User: The target is Fido domain-containing protein: MTQYLTTNDLVAIAHLTMGGKALIRDAGLIDSAAHRPQATAFGQDAYPDLHVKAAALLHSVLRNHPLVDGNKRLAWVACRTFLALNGADFTPDVNEATEFVLAVAACDEDDLDKIASVLRARTA
The starting minibinder is: SIQEKARLFLEKLKEYAADPTQELSDEAAEIYDSFTGFGFAEYLRRRRDGDLNDDDEDVRFFKRLF

Model: All structures and binding effects here are computed predictions, not experimental findings.

User: Each candidate is compared with the template, the best design so far. The first swap is L24->F, at a binder loop residue with no steady target contact. Does it leave binding intact?

Model: Yes, predicted binding is essentially untouched. F24 reaches target L16, and binder P20 meets target K21, but these additions seem too peripheral to matter. The starting design remains the template.

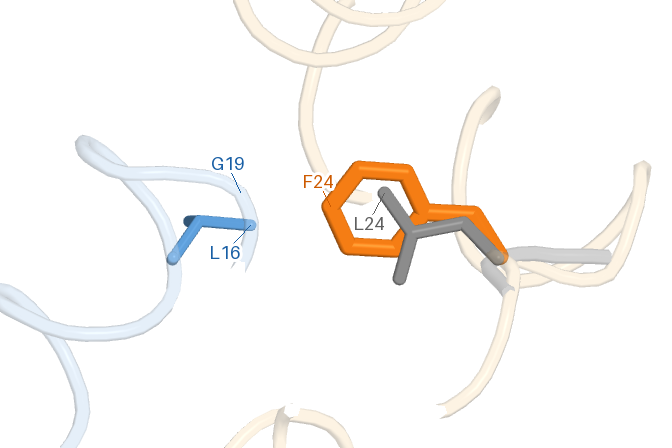
L24->F near target L16 and G19, with the old side chain gray, the new one orange and target residues blue. Dashes in these pictures mark polar contacts in a single prediction; only those that persist from model to model count as bonds in the text.

User: Binder F61, in helix 4, rests against target V94 and T98. True or false: with F61->Q, the binder no longer binds as well as the template.

Model: False; it is predicted to bind just as well. Q61 keeps target V94, loses T98 and hydrogen-bonds to N95, while binder L44 picks up target L16. The polar bond may offset the lost aromatic packing. The template stays.

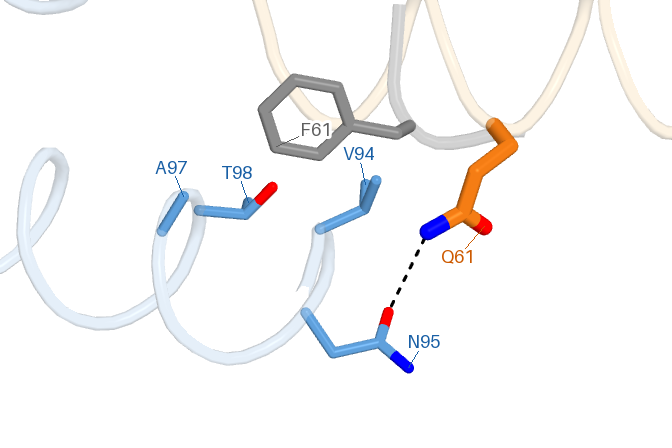
F61->Q beside target V94, N95, A97 and T98.

User: Binder F40, in helix 3, touches target L16, T17 and R73. Is F40->H an upgrade when paired with F61->V, which removes the ring lying against target V94 and T98?

Model: No, more of a sidegrade in the predictions, so neither swap is kept. H40 retains only target T17, and V61 only target V94. The contacts don't explain why shedding this much packing costs nothing apparent.

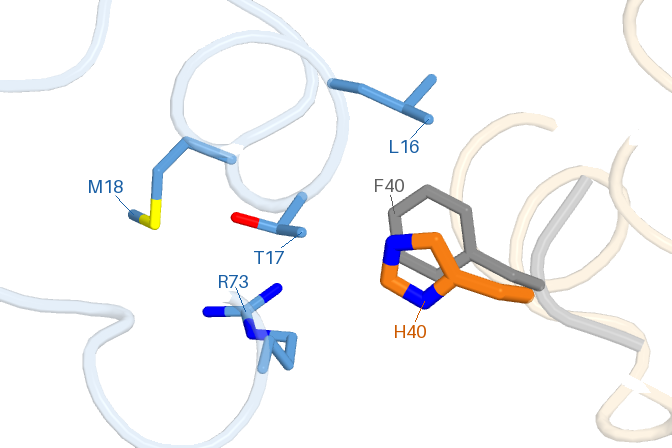
F40->H beside target L16, T17, M18 and R73.

User: In helix 1, binder L13 sits against target A12, I13 and L16. How would L13->K change the interaction?

Model: It would be expected to weaken it, and the template stands. K13 still touches target A12 and I13 and forms a salt bridge with D9, but loses L16. Binder P20 also leaves target H15. The salt bridge probably cannot repay the cost of stripping water from a charge in this hydrophobic patch.

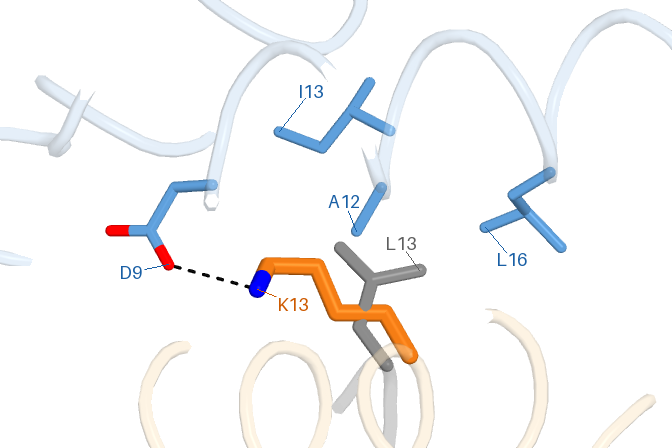
L13->K among target D9, A12, I13 and L16.

User: Binder R47 in helix 3 grazes target M18 and G19, and binder F62 in helix 4 just reaches target R73. Is R47->H with F62->Y likely to harm binding?

Model: No, it is predicted to be neutral. Neither new residue holds a steady target contact, which suggests that the faint original contacts contribute little. The template is unchanged.

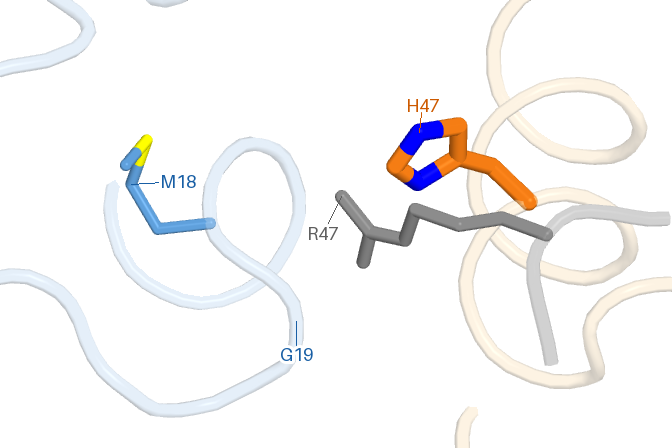
R47->H near target M18 and G19.

User: Binder Q3, early in helix 1, lies against target N86 and G87. Which direction does binding move with Q3->I?

Model: Nowhere; modelled binding stays flat, and Q3 remains. I3 touches the same target residues. An asparagine and a glycine presumably offer little hydrophobic surface to reward a greasier side chain.

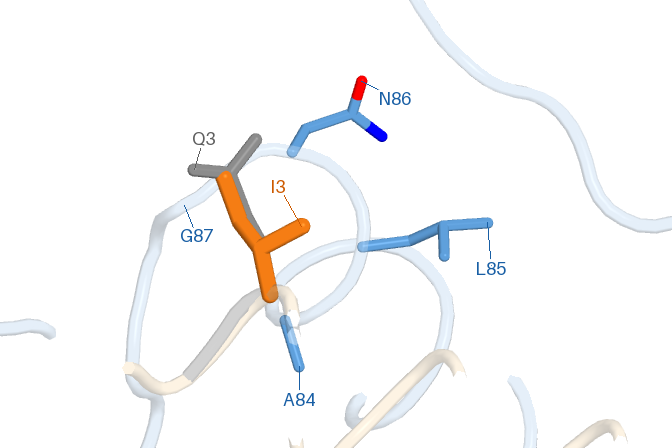
Q3->I beside target A84, L85, N86 and G87.

User: Back at binder L13, which contacts target A12, I13 and L16, does L13->Y leave binding intact?

Model: No, it impairs predicted binding and is dropped. Y13 has the same partners, so the contacts alone don't explain the decline. The larger ring may crowd the site, or its hydroxyl may be poorly accommodated among nonpolar side chains.

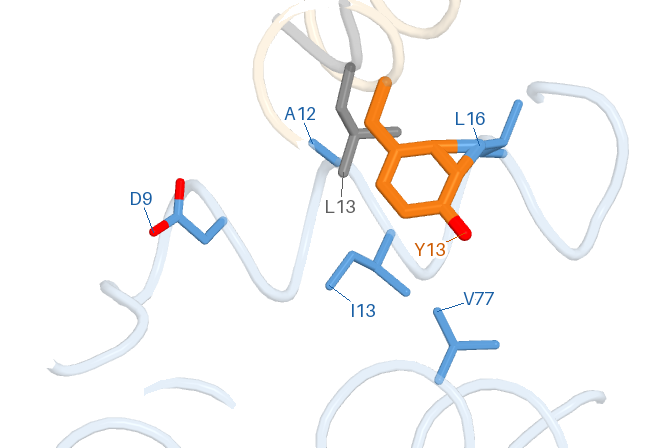
L13->Y among target D9, A12, I13, L16 and V77.

User: Binder L24 still has no stable target partner. True or false: with L24->Y, the binder falls short of the template.

Model: False; computed binding is about equal. The Y24 backbone hydrogen-bonds to that of target G19. Binder P20 gains packing and a backbone hydrogen bond with target K21, and binder Y32 meets target V77. Such loop hydrogen bonds may merely replace bonds to water. L24 stays.

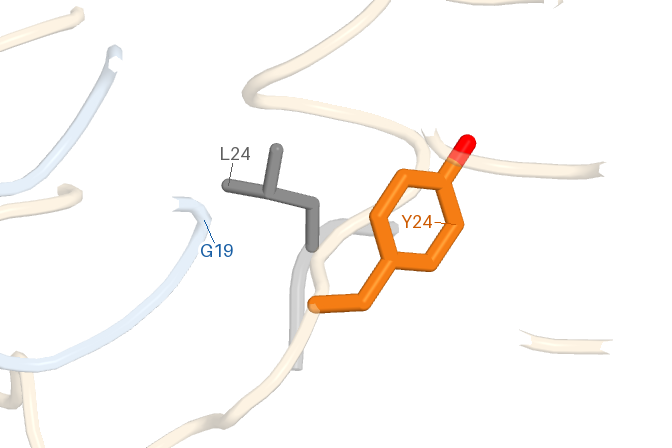
L24->Y near target G19, with the old binder laid onto the new pose.

User: Binder A18, in helix 1, makes no lasting contact with the target. Is A18->E an upgrade?

Model: No, a predicted sidegrade, and it isn't adopted. E18 finds no partner on the target either, so its charge probably stays in solvent.

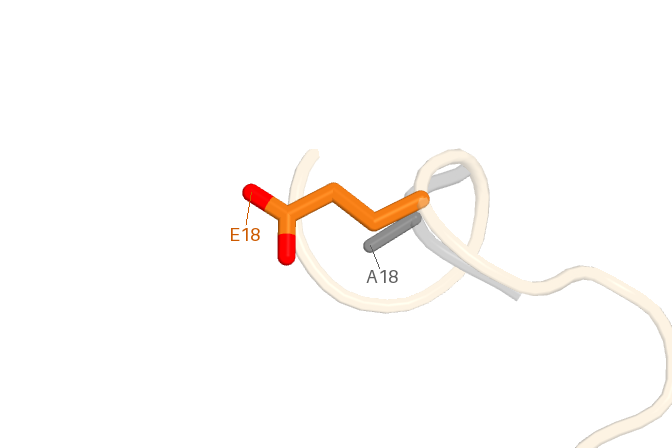
A18->E, with no target residue close enough to be drawn.

User: This candidate pairs L13->V, at the patch of target A12, I13 and L16, with F66->N, where the binder's terminal phenylalanine leans on target R73. How would they change the interaction?

Model: They would strengthen it, by prediction, and this candidate becomes the template. V13 keeps the same hydrophobic partners. N66 hydrogen-bonds to target D69 and, backbone to backbone, to G70.

Elsewhere, binder K14 forms a salt bridge with target D9, binder L10 reaches target I13, and binder Y16 hydrogen-bonds to the target G19 backbone. Binder Q3 and P20 lose target N86 and H15, respectively. Compact valine may let helix 1 settle better, and asparagine may suit the polar target loop, but neither swap can be credited alone.

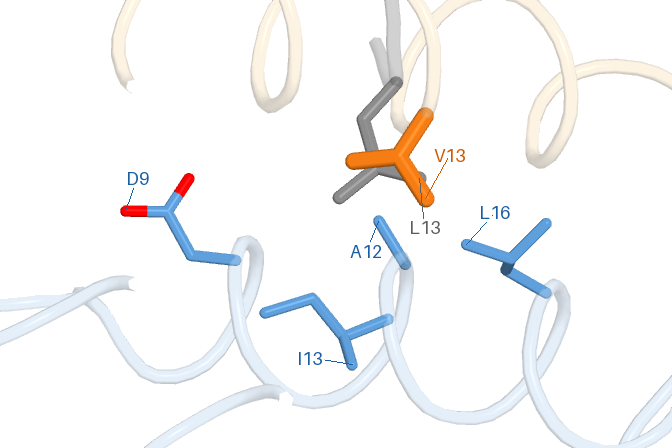
L13->V among target D9, A12, I13 and L16.

User: In this template, binder L44 in helix 3 touches target L16 and G19. Is L44->H likely to be harmful?

Model: No, likely neutral according to the predictions. H44 lies along target T17, M18 and G19 and hydrogen-bonds to the T17 backbone, while binder Y16 stops packing against target G19. Gains and losses plausibly cancel, and L44 is retained.

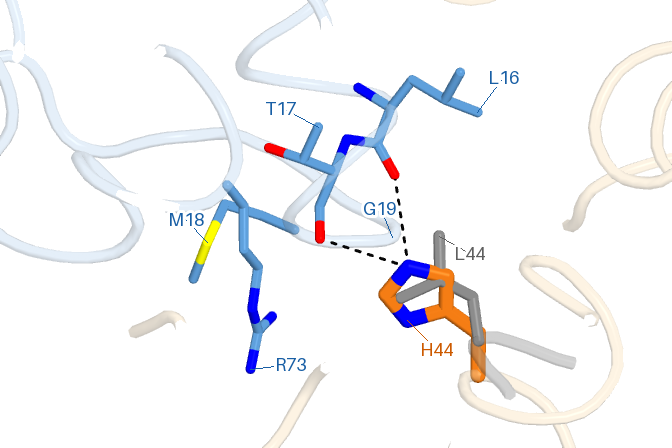
L44->H beside target L16, T17, M18, G19 and R73.

User: Which direction does binding move with L44->V, shortening the side chain that reaches target L16 and G19?

Model: Nowhere; predicted binding stays level, so the template holds. V44 has no steady target contact, and binder Y16 again loses its packing with target G19, though binder Y43 meets target R73. Together with the histidine result, this suggests that position 44 carries little of the interface.

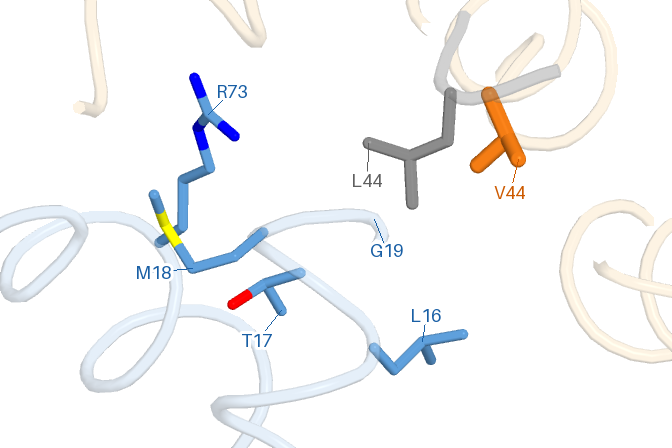
L44->V near target L16, T17, M18, G19 and R73.

User: Binder F35, in helix 2, contacts target R80, T81 and A84, and its backbone hydrogen-bonds to R80. Does F35->I leave binding intact?

Model: Yes, and it improves predicted binding greatly, so I35 joins the template. It keeps the hydrogen bond and the packing with target R80 and T81, giving up A84.

Binder F9 gains target I13, the binder T36 backbone hydrogen-bonds to target W76, and binder R48 bonds to the target G19 backbone. Binder L10 loses target I13, binder L65 loses target T98, and binder F62 loses a backbone hydrogen bond to target R73. Such scattered changes suggest that a smaller hydrophobic residue here lets the whole binder seat better.

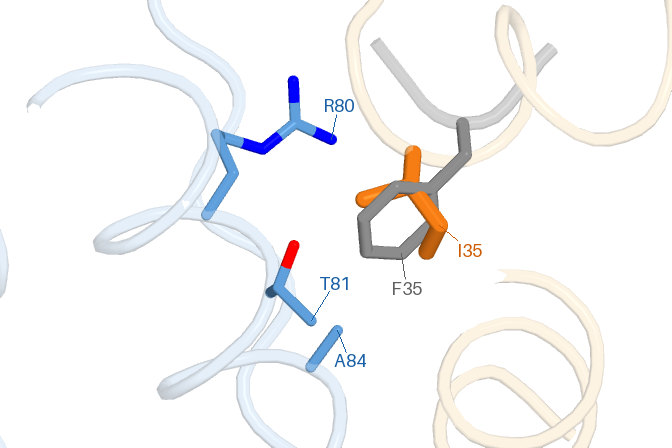
F35->I beside target R80, T81 and A84.

User: Binder F62 now rests on target R73 and W76. True or false: with F62->W, the binder no longer binds as well as the template.

Model: False; it is predicted to bind better, and W62 is carried forward. It keeps both partners, extends to target V77 and makes a backbone hydrogen bond to target R73. Binder L65 gains a backbone-to-backbone bond with that arginine, and binder E57 meets target V94, while binder R47 loses its packing with target M18. The broader indole ring probably covers this surface more fully and steadies helix 4.

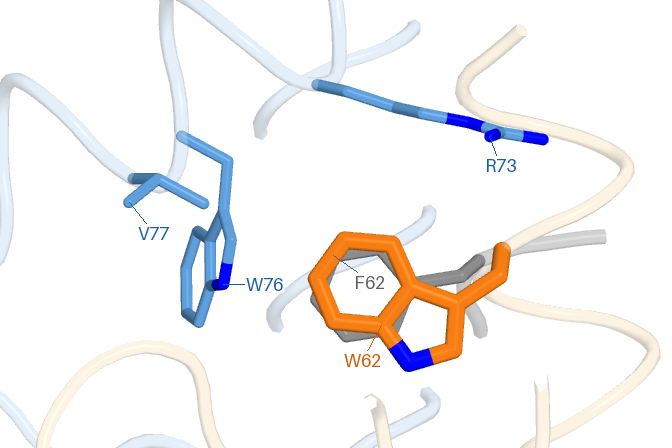
F62->W beside target R73, W76 and V77.

User: Binder L8, in helix 1, doesn't steadily touch the target. Is L8->E an upgrade?

Model: No, it is modelled as a sidegrade, and the template keeps L8. E8 also stays clear of the target, which is probably why trading a hydrophobic side chain for a charged one makes little difference.

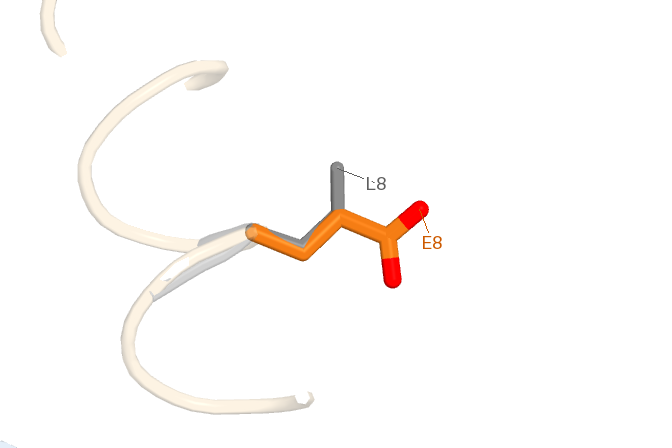
L8->E, with no target residue near enough to be drawn.

User: Binder Y32, in helix 2, presses against target L16. How would Y32->P change the interaction?

Model: It would weaken predicted binding, so Y32 stays. P32 only brushes target L16. Proline also lacks the amide hydrogen needed for helical hydrogen bonding, so it may distort the helix that carries binder I35 and T36.

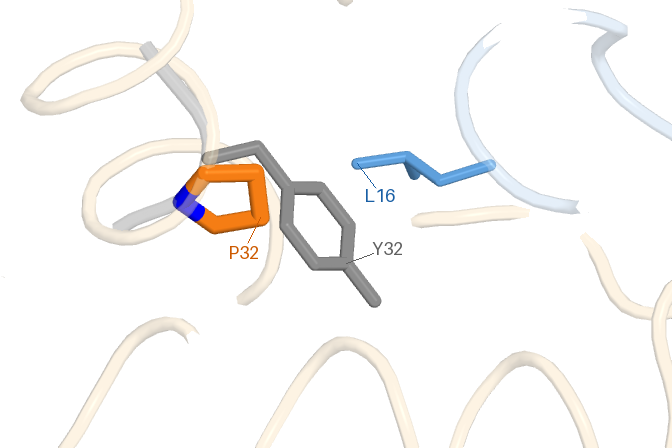
Y32->P beside target L16.

User: Which design ranks highest overall?

Model: The one carrying L13->V, F35->I, F62->W and F66->N, which has a confidently modelled interface and is predicted to bind far better than the start: SIQEKARLFLEKVKEYAADPTQELSDEAAEIYDSITGFGFAEYLRRRRDGDLNDDDEDVRFWKRLN

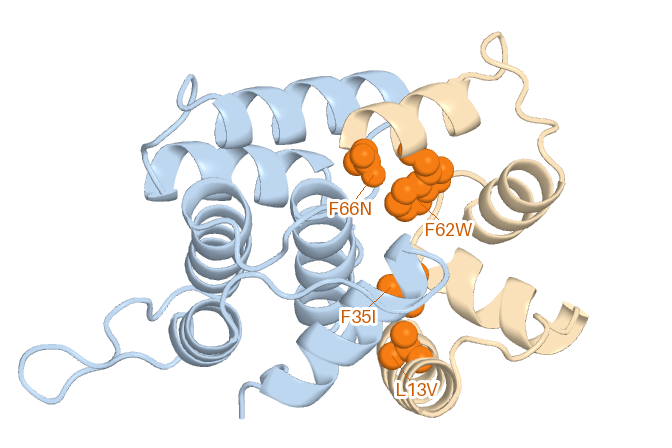
The final complex, with the target pale blue, the binder pale orange and side chains that differ from the start as orange spheres.

User: What does this target want from a binder?

Model: The predictions favor hydrophobic side chains sized to each site. Binder position 35, against target R80 and T81, does much better with isoleucine than phenylalanine, whereas position 62 benefits from a large tryptophan across target R73, W76 and V77. Position 13 suits an aliphatic residue facing target A12, I13 and L16. Valine there and asparagine at 66 are supported only as a pair.

Binder F9, L10, Y16, F38 and L65 supply much of the remaining modelled packing, and binder K14 pairs with target D9, though no swap tests these. The swaps tried at binder positions 3, 8, 18, 24, 40, 44, 47 and 61 leave predicted binding about level, even when they add contacts. The predictions argue against lysine or tyrosine at position 13, and against proline at position 32, where tyrosine covers target L16.